Designing a nanobody against an RsbU N-terminal domain-containing protein

The target is the phosphoserine phosphatase RsbU N-terminal domain-containing protein from Actinomycetes, possibly just one domain of it.

Target sequence: MSELDDLARSYRVGFLRYLARHEESALASGYELGRSAVVEGLSLLELARVHHEVLLEALQRTPAEDLAAVATGASEFLLEVLATYDMAQRGFRPG

Starting nanobody, numbered sequentially like the target: QVQLVETGGGLVQAGGSLRLSCAASGRNLNIRIMAWFRQAPGTEREFVALISRAGSADYADSVKGRFVISRDNDKNMAYLQMNSLKSEDTAIYYCGAHVMRRDSNGGLVYAGDYWGQGTQVTVSS

Predicted starting complex, target first:
Amino acid sequence: MSELDDLARSYRVGFLRYLARHEESALASGYELGRSAVVEGLSLLELARVHHEVLLEALQRTPAEDLAAVATGASEFLLEVLATYDMAQRGFRPG
Amino acid sequence: QVQLVETGGGLVQAGGSLRLSCAASGRNLNIRIMAWFRQAPGTEREFVALISRAGSADYADSVKGRFVISRDNDKNMAYLQMNSLKSEDTAIYYCGAHVMRRDSNGGLVYAGDYWGQGTQVTVSS
Repeated sequence: MSELDDLARSYRVGFLRYLARHEESALASGYELGRSAVVEGLSLLELARVHHEVLLEALQRTPAEDLAAVATGASEFLLEVLATYDMAQRGFRPG
Repeated sequence: QVQLVETGGGLVQAGGSLRLSCAASGRNLNIRIMAWFRQAPGTEREFVALISRAGSADYADSVKGRFVISRDNDKNMAYLQMNSLKSEDTAIYYCGAHVMRRDSNGGLVYAGDYWGQGTQVTVSS
């Protein structure tokens, strides 16, 4: 089973859980997925592909009146997944 | 506006300890990551430690086992307990934060990455 397949399954679980309940525990799972991706050197483009696939599945099952809410929640989860990756890539800037 | 202010730096003998604090100020802050970086003269900035909102911590190999990061989410504080200090730990230590805000719908929106002005730590033999 490939590293990408493991990522996709874990991403889907955390993503759908966050969309359903908007809990910090679901965001914590997203953080850990992103942290693991950074540690293992997975490409940002592979993360983006996984996000796209899971988001498309969710939107296909979503009534039209809920699309904006689902898209917003999806963005929130993605931002949590990307947090460690972003921090690791940024240099220090004096304020 | 988000401001980060580091305190607790100073001069300490090798083998000693210091505790750094980082206070974040602002309204409706949702701080996802709090982190410490350091820079000695003539070097690049170096990652020291970070901690997620849930308390998951990561450390640079050079400080692992000697430094402990923690945070208080209610006070928007992060702490760096530095033990068994060595001369090579001498640097300016900077606090950083990855910040979100809650909007009127309760959603999280990116507010930015913020950095403090730094606090000097000097380890003498």

Every structure and outcome here comes from prediction, and nothing has been measured.

What happens if the binder takes S52L+G107L, putting leucines in CDR2 and CDR3? The design ranks far worse than the start. S52 rests against the target's Y31, and L52 reaches A28 as well, while position 107 goes from grazing the target's E76 to leaning on T72. But the binder shifts, and despite new contacts with the target's E24 and E76, it loses its hydrogen bonds from S56 to E32 and from the L108 backbone to E76. The added bulk may push it out of register.

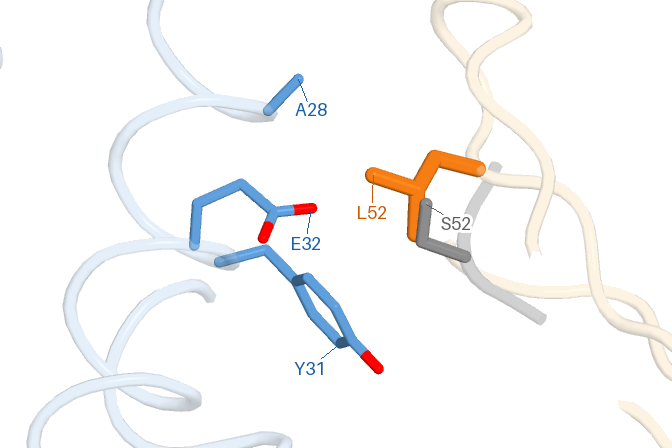
S52L beside the target's A28, Y31 and E32, with the old side chain gray, the new one orange and target residues blue. Each close-up shows one of several predicted models, with close polar atoms joined by dashes; the description keeps to bonds found in a majority of the models.

How does the start respond to N30S+R32G in CDR1? The modelled interaction gets much weaker. The binder's N30 only brushes the target's E24, but R32 forms salt bridges with both E24 and E80. Neither replacement holds a steady contact. Removing a positive charge from between acidic side chains is the likelier cause, though the swaps come together.

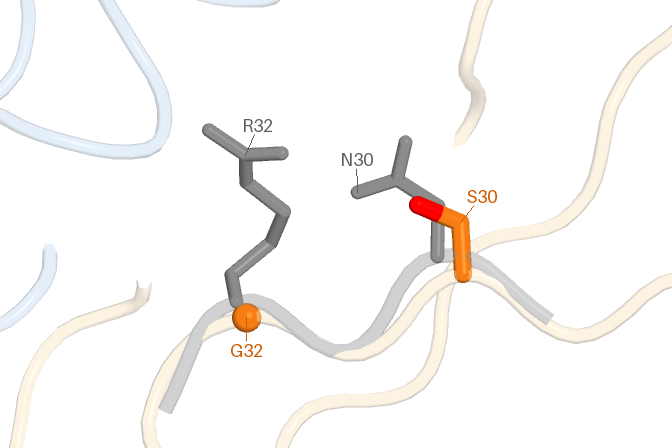
R32G and N30S, with the old binder laid onto the new pose and no target residue close enough to draw.

What about R102T+G107E, both in CDR3? This pair is predicted to be very damaging, and the binder cannot be placed with confidence. In the start, R102 pairs with the target's E24 and G107 lies near E76. Losing an arginine and adding a glutamate both make the loop more negative, which probably suits this acidic patch poorly.

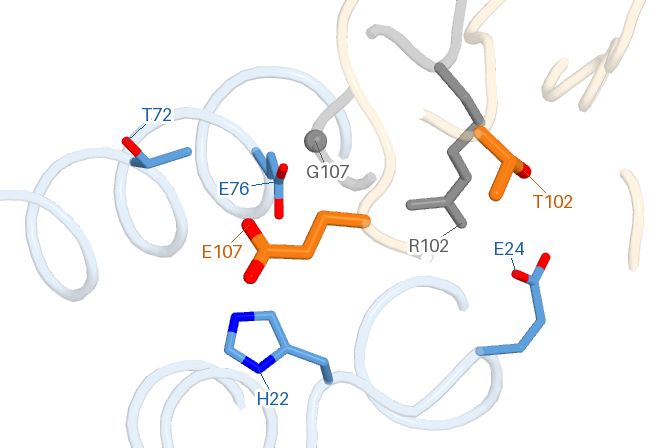
G107E and R102T with the target's H22, E24, T72 and E76.

What do R32N+Y110K do, one in CDR1 and one in CDR3? The design underperforms badly in silico, with no reliable binding arrangement to inspect. Asparagine is too short and lacks the charge to reproduce R32's salt bridges with the target's E24 and E80, whereas Y110 had only a glancing contact with D86. Suspicion again falls on losing the arginine, without clearing the lysine.

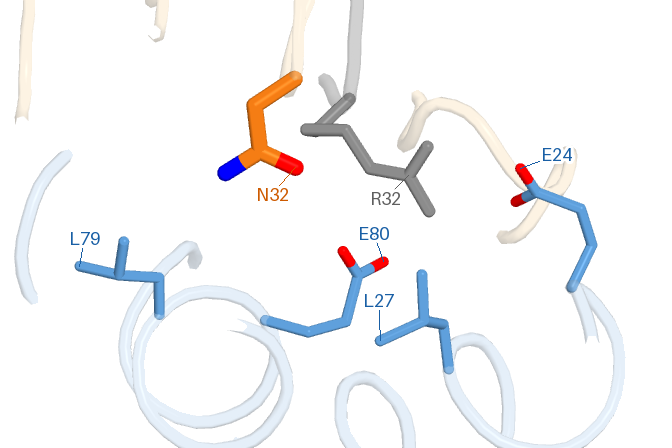
R32N with the target's E24, L27, L79 and E80.

Suppose neighboring CDR3 residues change together, as G107L+L108E? Binding is predicted to weaken sharply, and the binder's placement becomes uncertain. The original L108 lies against the target's E76 and hydrogen-bonds to it through the backbone. A glutamate here could repel E76, and leucine at 107 could crowd the same spot.

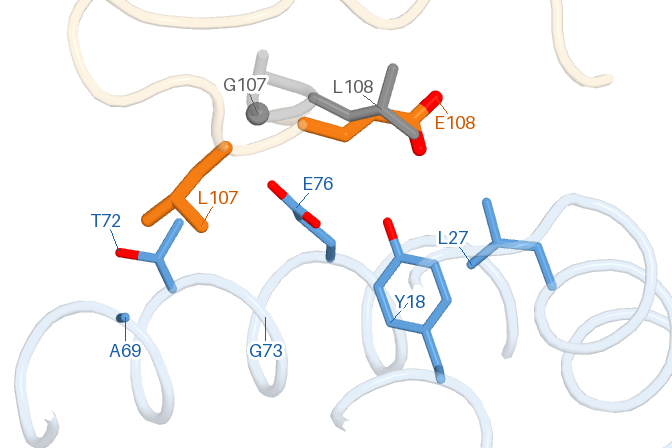
L108E and G107L, with the variant laid onto the earlier pose, near the target's Y18, T72, G73 and E76.

Does N105S, in the same loop, make a difference? It is predicted to be tolerated, ranking about level with the start, and is not kept. Neither asparagine nor serine stays in contact with the target, so this exchange of small polar side chains has little to disturb.

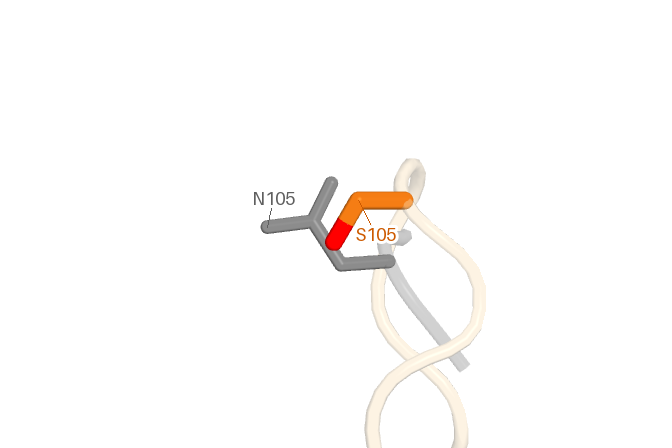
N105S, with no target residue near enough to draw.

How does L50M+S52G fare in CDR2? It ranks worse. L50 just skims the target's Y31, and the more flexible methionine reaches R35 and T84. Glycine, however, gives up most of S52's contact with Y31, and the binder's D113 stops resting against the target's R90. Perhaps the small serine supports Y31 in a way the new contacts cannot replace.

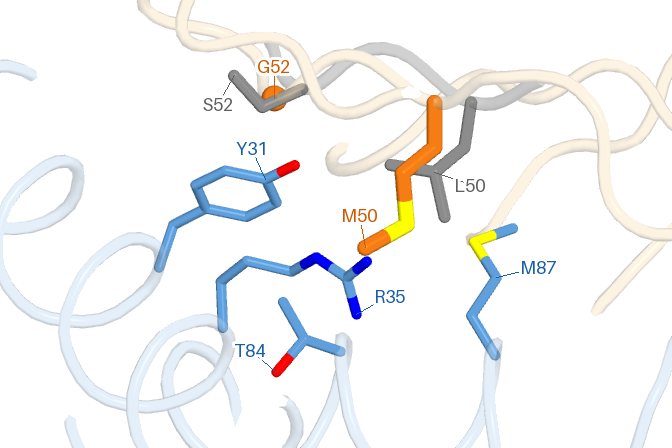
L50M and S52G with the target's Y31, R35, T84 and M87.

What follows from neutralizing a CDR3 charge with D113N? The ranking hardly moves, so the start remains the best design so far. D113 has a salt bridge with the target's R90 but sits close to the like-charged D86. Asparagine gives up that bridge, stays against R90 and hydrogen-bonds to D86. Gain and loss plausibly cancel.

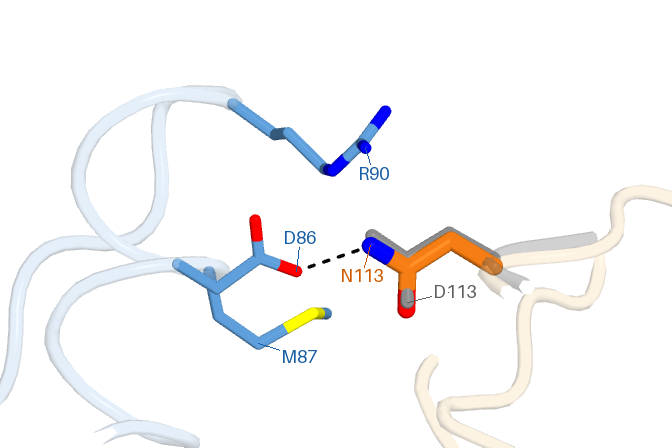
D113N with the target's D86, M87 and R90.

And aromatic rings in CDR2 and CDR3, with D58Y+H98F? The modelled interaction is about as strong as before, and neither swap is kept. Y58 trades the aspartate's salt bridge with the target's R35 for broad contact with R35, V38, V39, T84 and A88. F98 keeps the histidine's contact with the target's A83 and adds L79. The extra packing may only just pay for the lost charge pair.

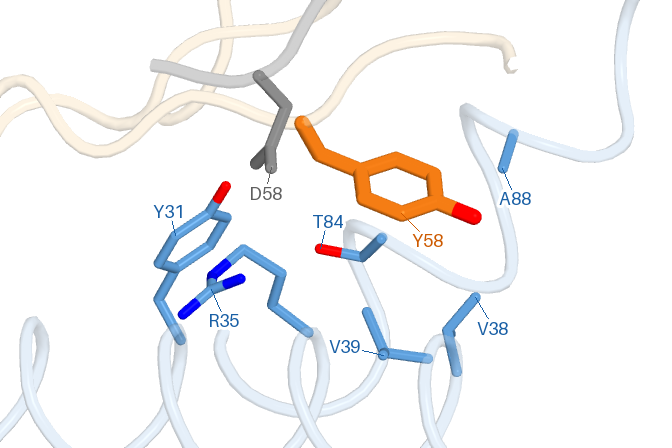
D58Y with the target's Y31, R35, V38, V39, T84 and A88.

What comes of N28T+G107A, in CDR1 and CDR3? The design outperforms the start in silico and becomes the best design so far, so both swaps carry forward. Position 28 has no lasting target contact either way. A107 lightly touches the target's T72 and E76, where glycine touched only E76. These contacts explain little, but alanine restricts the backbone and may steady the loop without the bulk of leucine or glutamate.

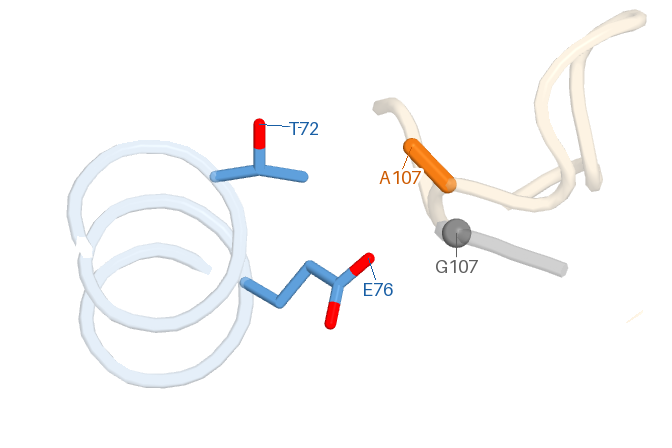
G107A with the target's T72 and E76.

On this new base, what is the effect of S52D+Y110L? The design ranks far worse, and no dependable model of the complex emerges. S52 had rested against the target's Y31, and Y110 in CDR3 now lay against L79. Burying a charge beside an aromatic ring could be costly, as could shrinking the tyrosine, and the two cannot be separated here.

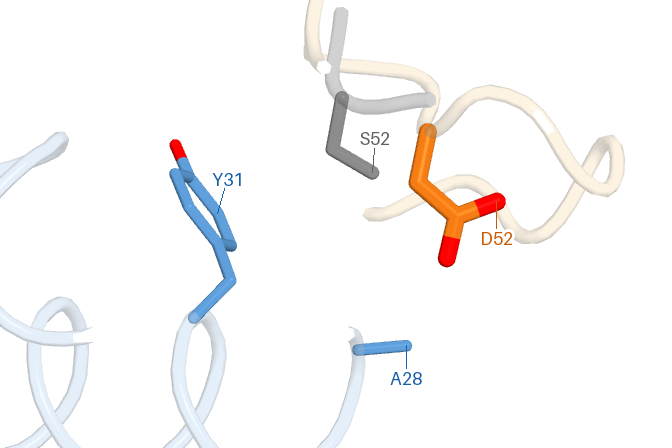
S52D with the target's A28 and Y31.

What if CDR2 takes R53K while CDR3 returns to glycine, giving R53K+A107G? This is predicted to weaken binding. Lysine keeps the arginine's salt bridge with the target's E24, while glycine loses the light contacts with T72 and E76. With the charge pair preserved, the result is consistent with alanine helping at 107, though lysine may also be an imperfect substitute.

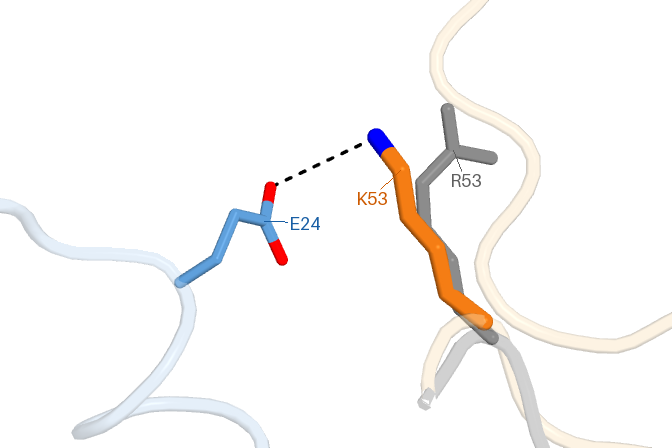
R53K with the target's E24.

How does a longer amide behave, with D113Q? It is predicted to be tolerated, with no real gain, and is set aside. In place of the aspartate's salt bridge with the target's R90, glutamine hydrogen-bonds to R90 and to D86, including its backbone, and lies against M87. The contacts look richer, yet ordering a long, flexible side chain may cost as much as they return.

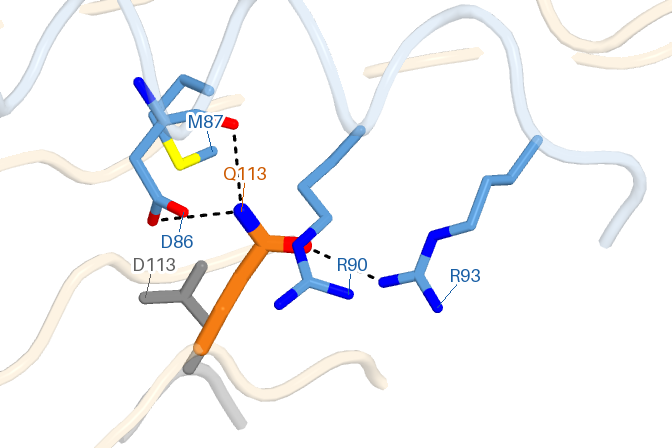
D113Q with the target's D86, M87, R90 and R93.

What does I33P do in CDR1? The modelled interaction gets far weaker. Isoleucine nestles among the target's Y31, A83 and M87, and proline scarcely reaches any of them. This swap comes alone, so position 33 clearly matters to the prediction. The likely cost is an underfilled hydrophobic patch, perhaps with a distorted backbone too.

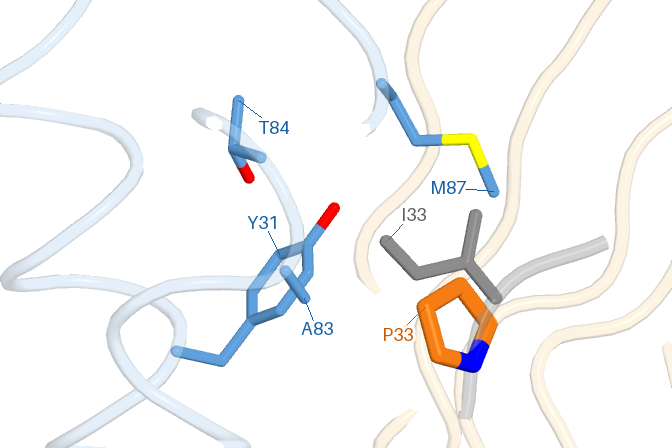
I33P with the target's Y31, A83, T84 and M87.

Suppose two binder aspartates change at once, as D58S+D113K? The design underperforms the best design so far in silico. D58 had a salt bridge with the target's R35 and contact with F92, while serine merely brushes Y31 and R35. K113 switches its salt bridge from the target's R90 to D86. Serine offers none of the compensating packing that tyrosine did, and lysine brings a positive charge near R90, so either could be responsible.

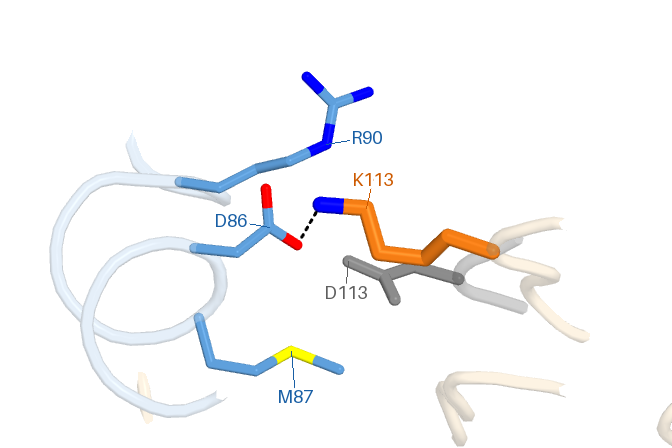
D113K with the target's D86, M87 and R90.

What about H98Y+M100L in CDR3? The pair is predicted to be advantageous, and both swaps join the best design so far. H98 touched the target's A83 and D86 and hydrogen-bonded to D86. Tyrosine keeps the packing, extends it to L79 and hydrogen-bonds to the L79 backbone instead. L100 sits against L79 as methionine did, and the binder's A97 and Y114 gain backbone hydrogen bonds to the target's R90. A ring with a hydroxyl seems well suited to this helix, but leucine may share the credit.

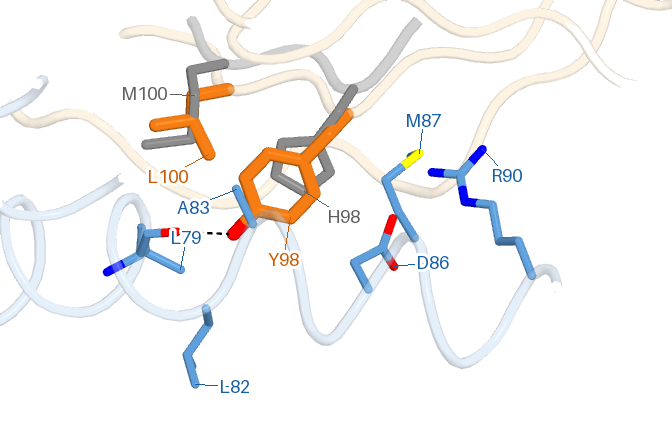
H98Y and M100L with the target's L79, L82, A83, D86, M87 and R90.

With those in place, how does D113T fare? It ranks better and is carried forward. The aspartate by now only rests against the target's R90. Threonine keeps that contact and hydrogen-bonds to D86, although the backbone bonds from the binder's A97 and Y114 to R90 disappear. Asparagine and glutamine also bonded to D86 without a gain, so that bond cannot be the whole story. Threonine's compact shape may matter, or there may be less to lose now that the aspartate has no salt bridge.

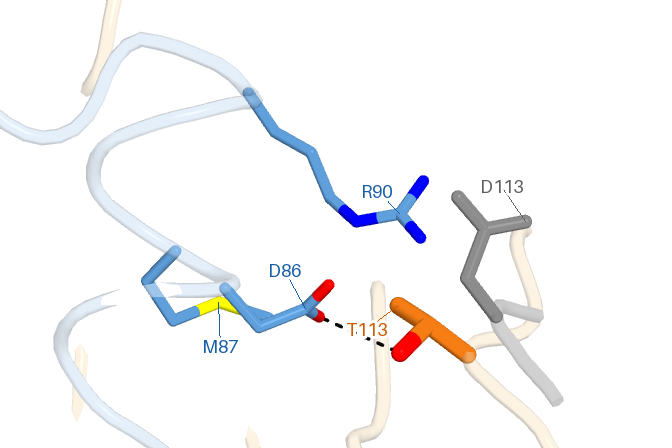
D113T with the target's D86, M87 and R90.

What happens with I33F+L108I, hydrophobic exchanges in CDR1 and CDR3? Binding is predicted to weaken greatly. F33 keeps the isoleucine's contacts with the target's Y31, A83 and M87 and adds T84. I108 spreads across the target's S75, E76 and L79 but lacks leucine's backbone hydrogen bond to E76. The whole binder moves, and its R32 loses the salt bridge with E24. A larger ring or a differently branched side chain may upset the fit, even as each touches more of the target.

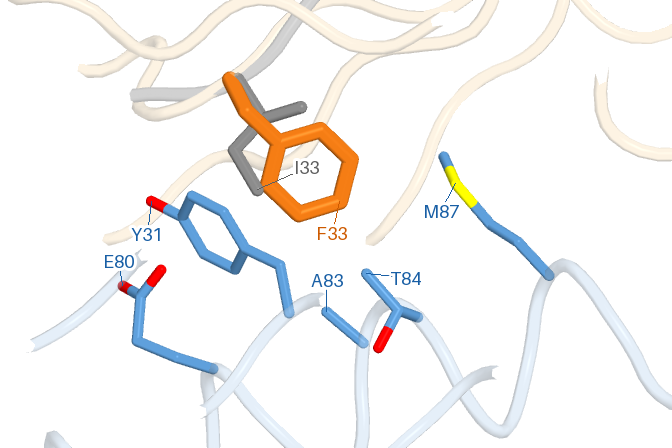
I33F, with the old binder laid onto the new pose, beside the target's Y31, E80, A83, T84 and M87.

The best design overall carries N28T+H98Y+M100L+G107A+D113T. It ranks far better than the start, and its interface is predicted with confidence.

Final sequence: QVQLVETGGGLVQAGGSLRLSCAASGRTLNIRIMAWFRQAPGTEREFVALISRAGSADYADSVKGRFVISRDNDKNMAYLQMNSLKSEDTAIYYCGAYVLRRDSNGALVYAGTYWGQGTQVTVSS

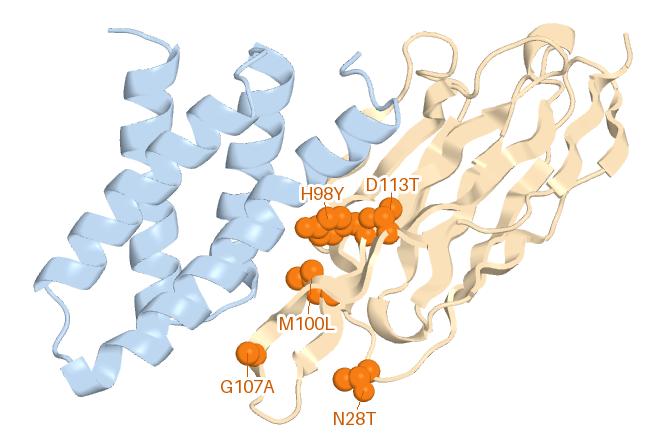
The whole final complex, with the target pale blue, the binder pale orange and side chains that differ from the start as orange spheres.

So what does this target want from a binder? The predictions favor a closely fitting aliphatic side chain, I33, against the target's Y31, A83 and M87, and a positive one, R32, between its E24 and E80. In CDR2 they favor a small, neutral S52 against the target's Y31, with S56 hydrogen-bonding to E32 and D58 pairing with R35, though tyrosine appears tolerated at 58. In CDR3 they favor Y98 and L100 along the target's helix from L79 to D86, a small A107, L108 with its backbone bonded to E76, and a compact, neutral T113 between D86 and R90. Framework residues complete the modelled interface, with the binder's F37, F47 and W115 meeting the target's R90 to F92.

The predictions argue against proline at 33 and, less directly because those swaps came in pairs, against removing R32, adding acids near the target's E76, or putting bulk at 33, 52 or 107. Throughout, they favor preserving the fit over simply touching more of the target.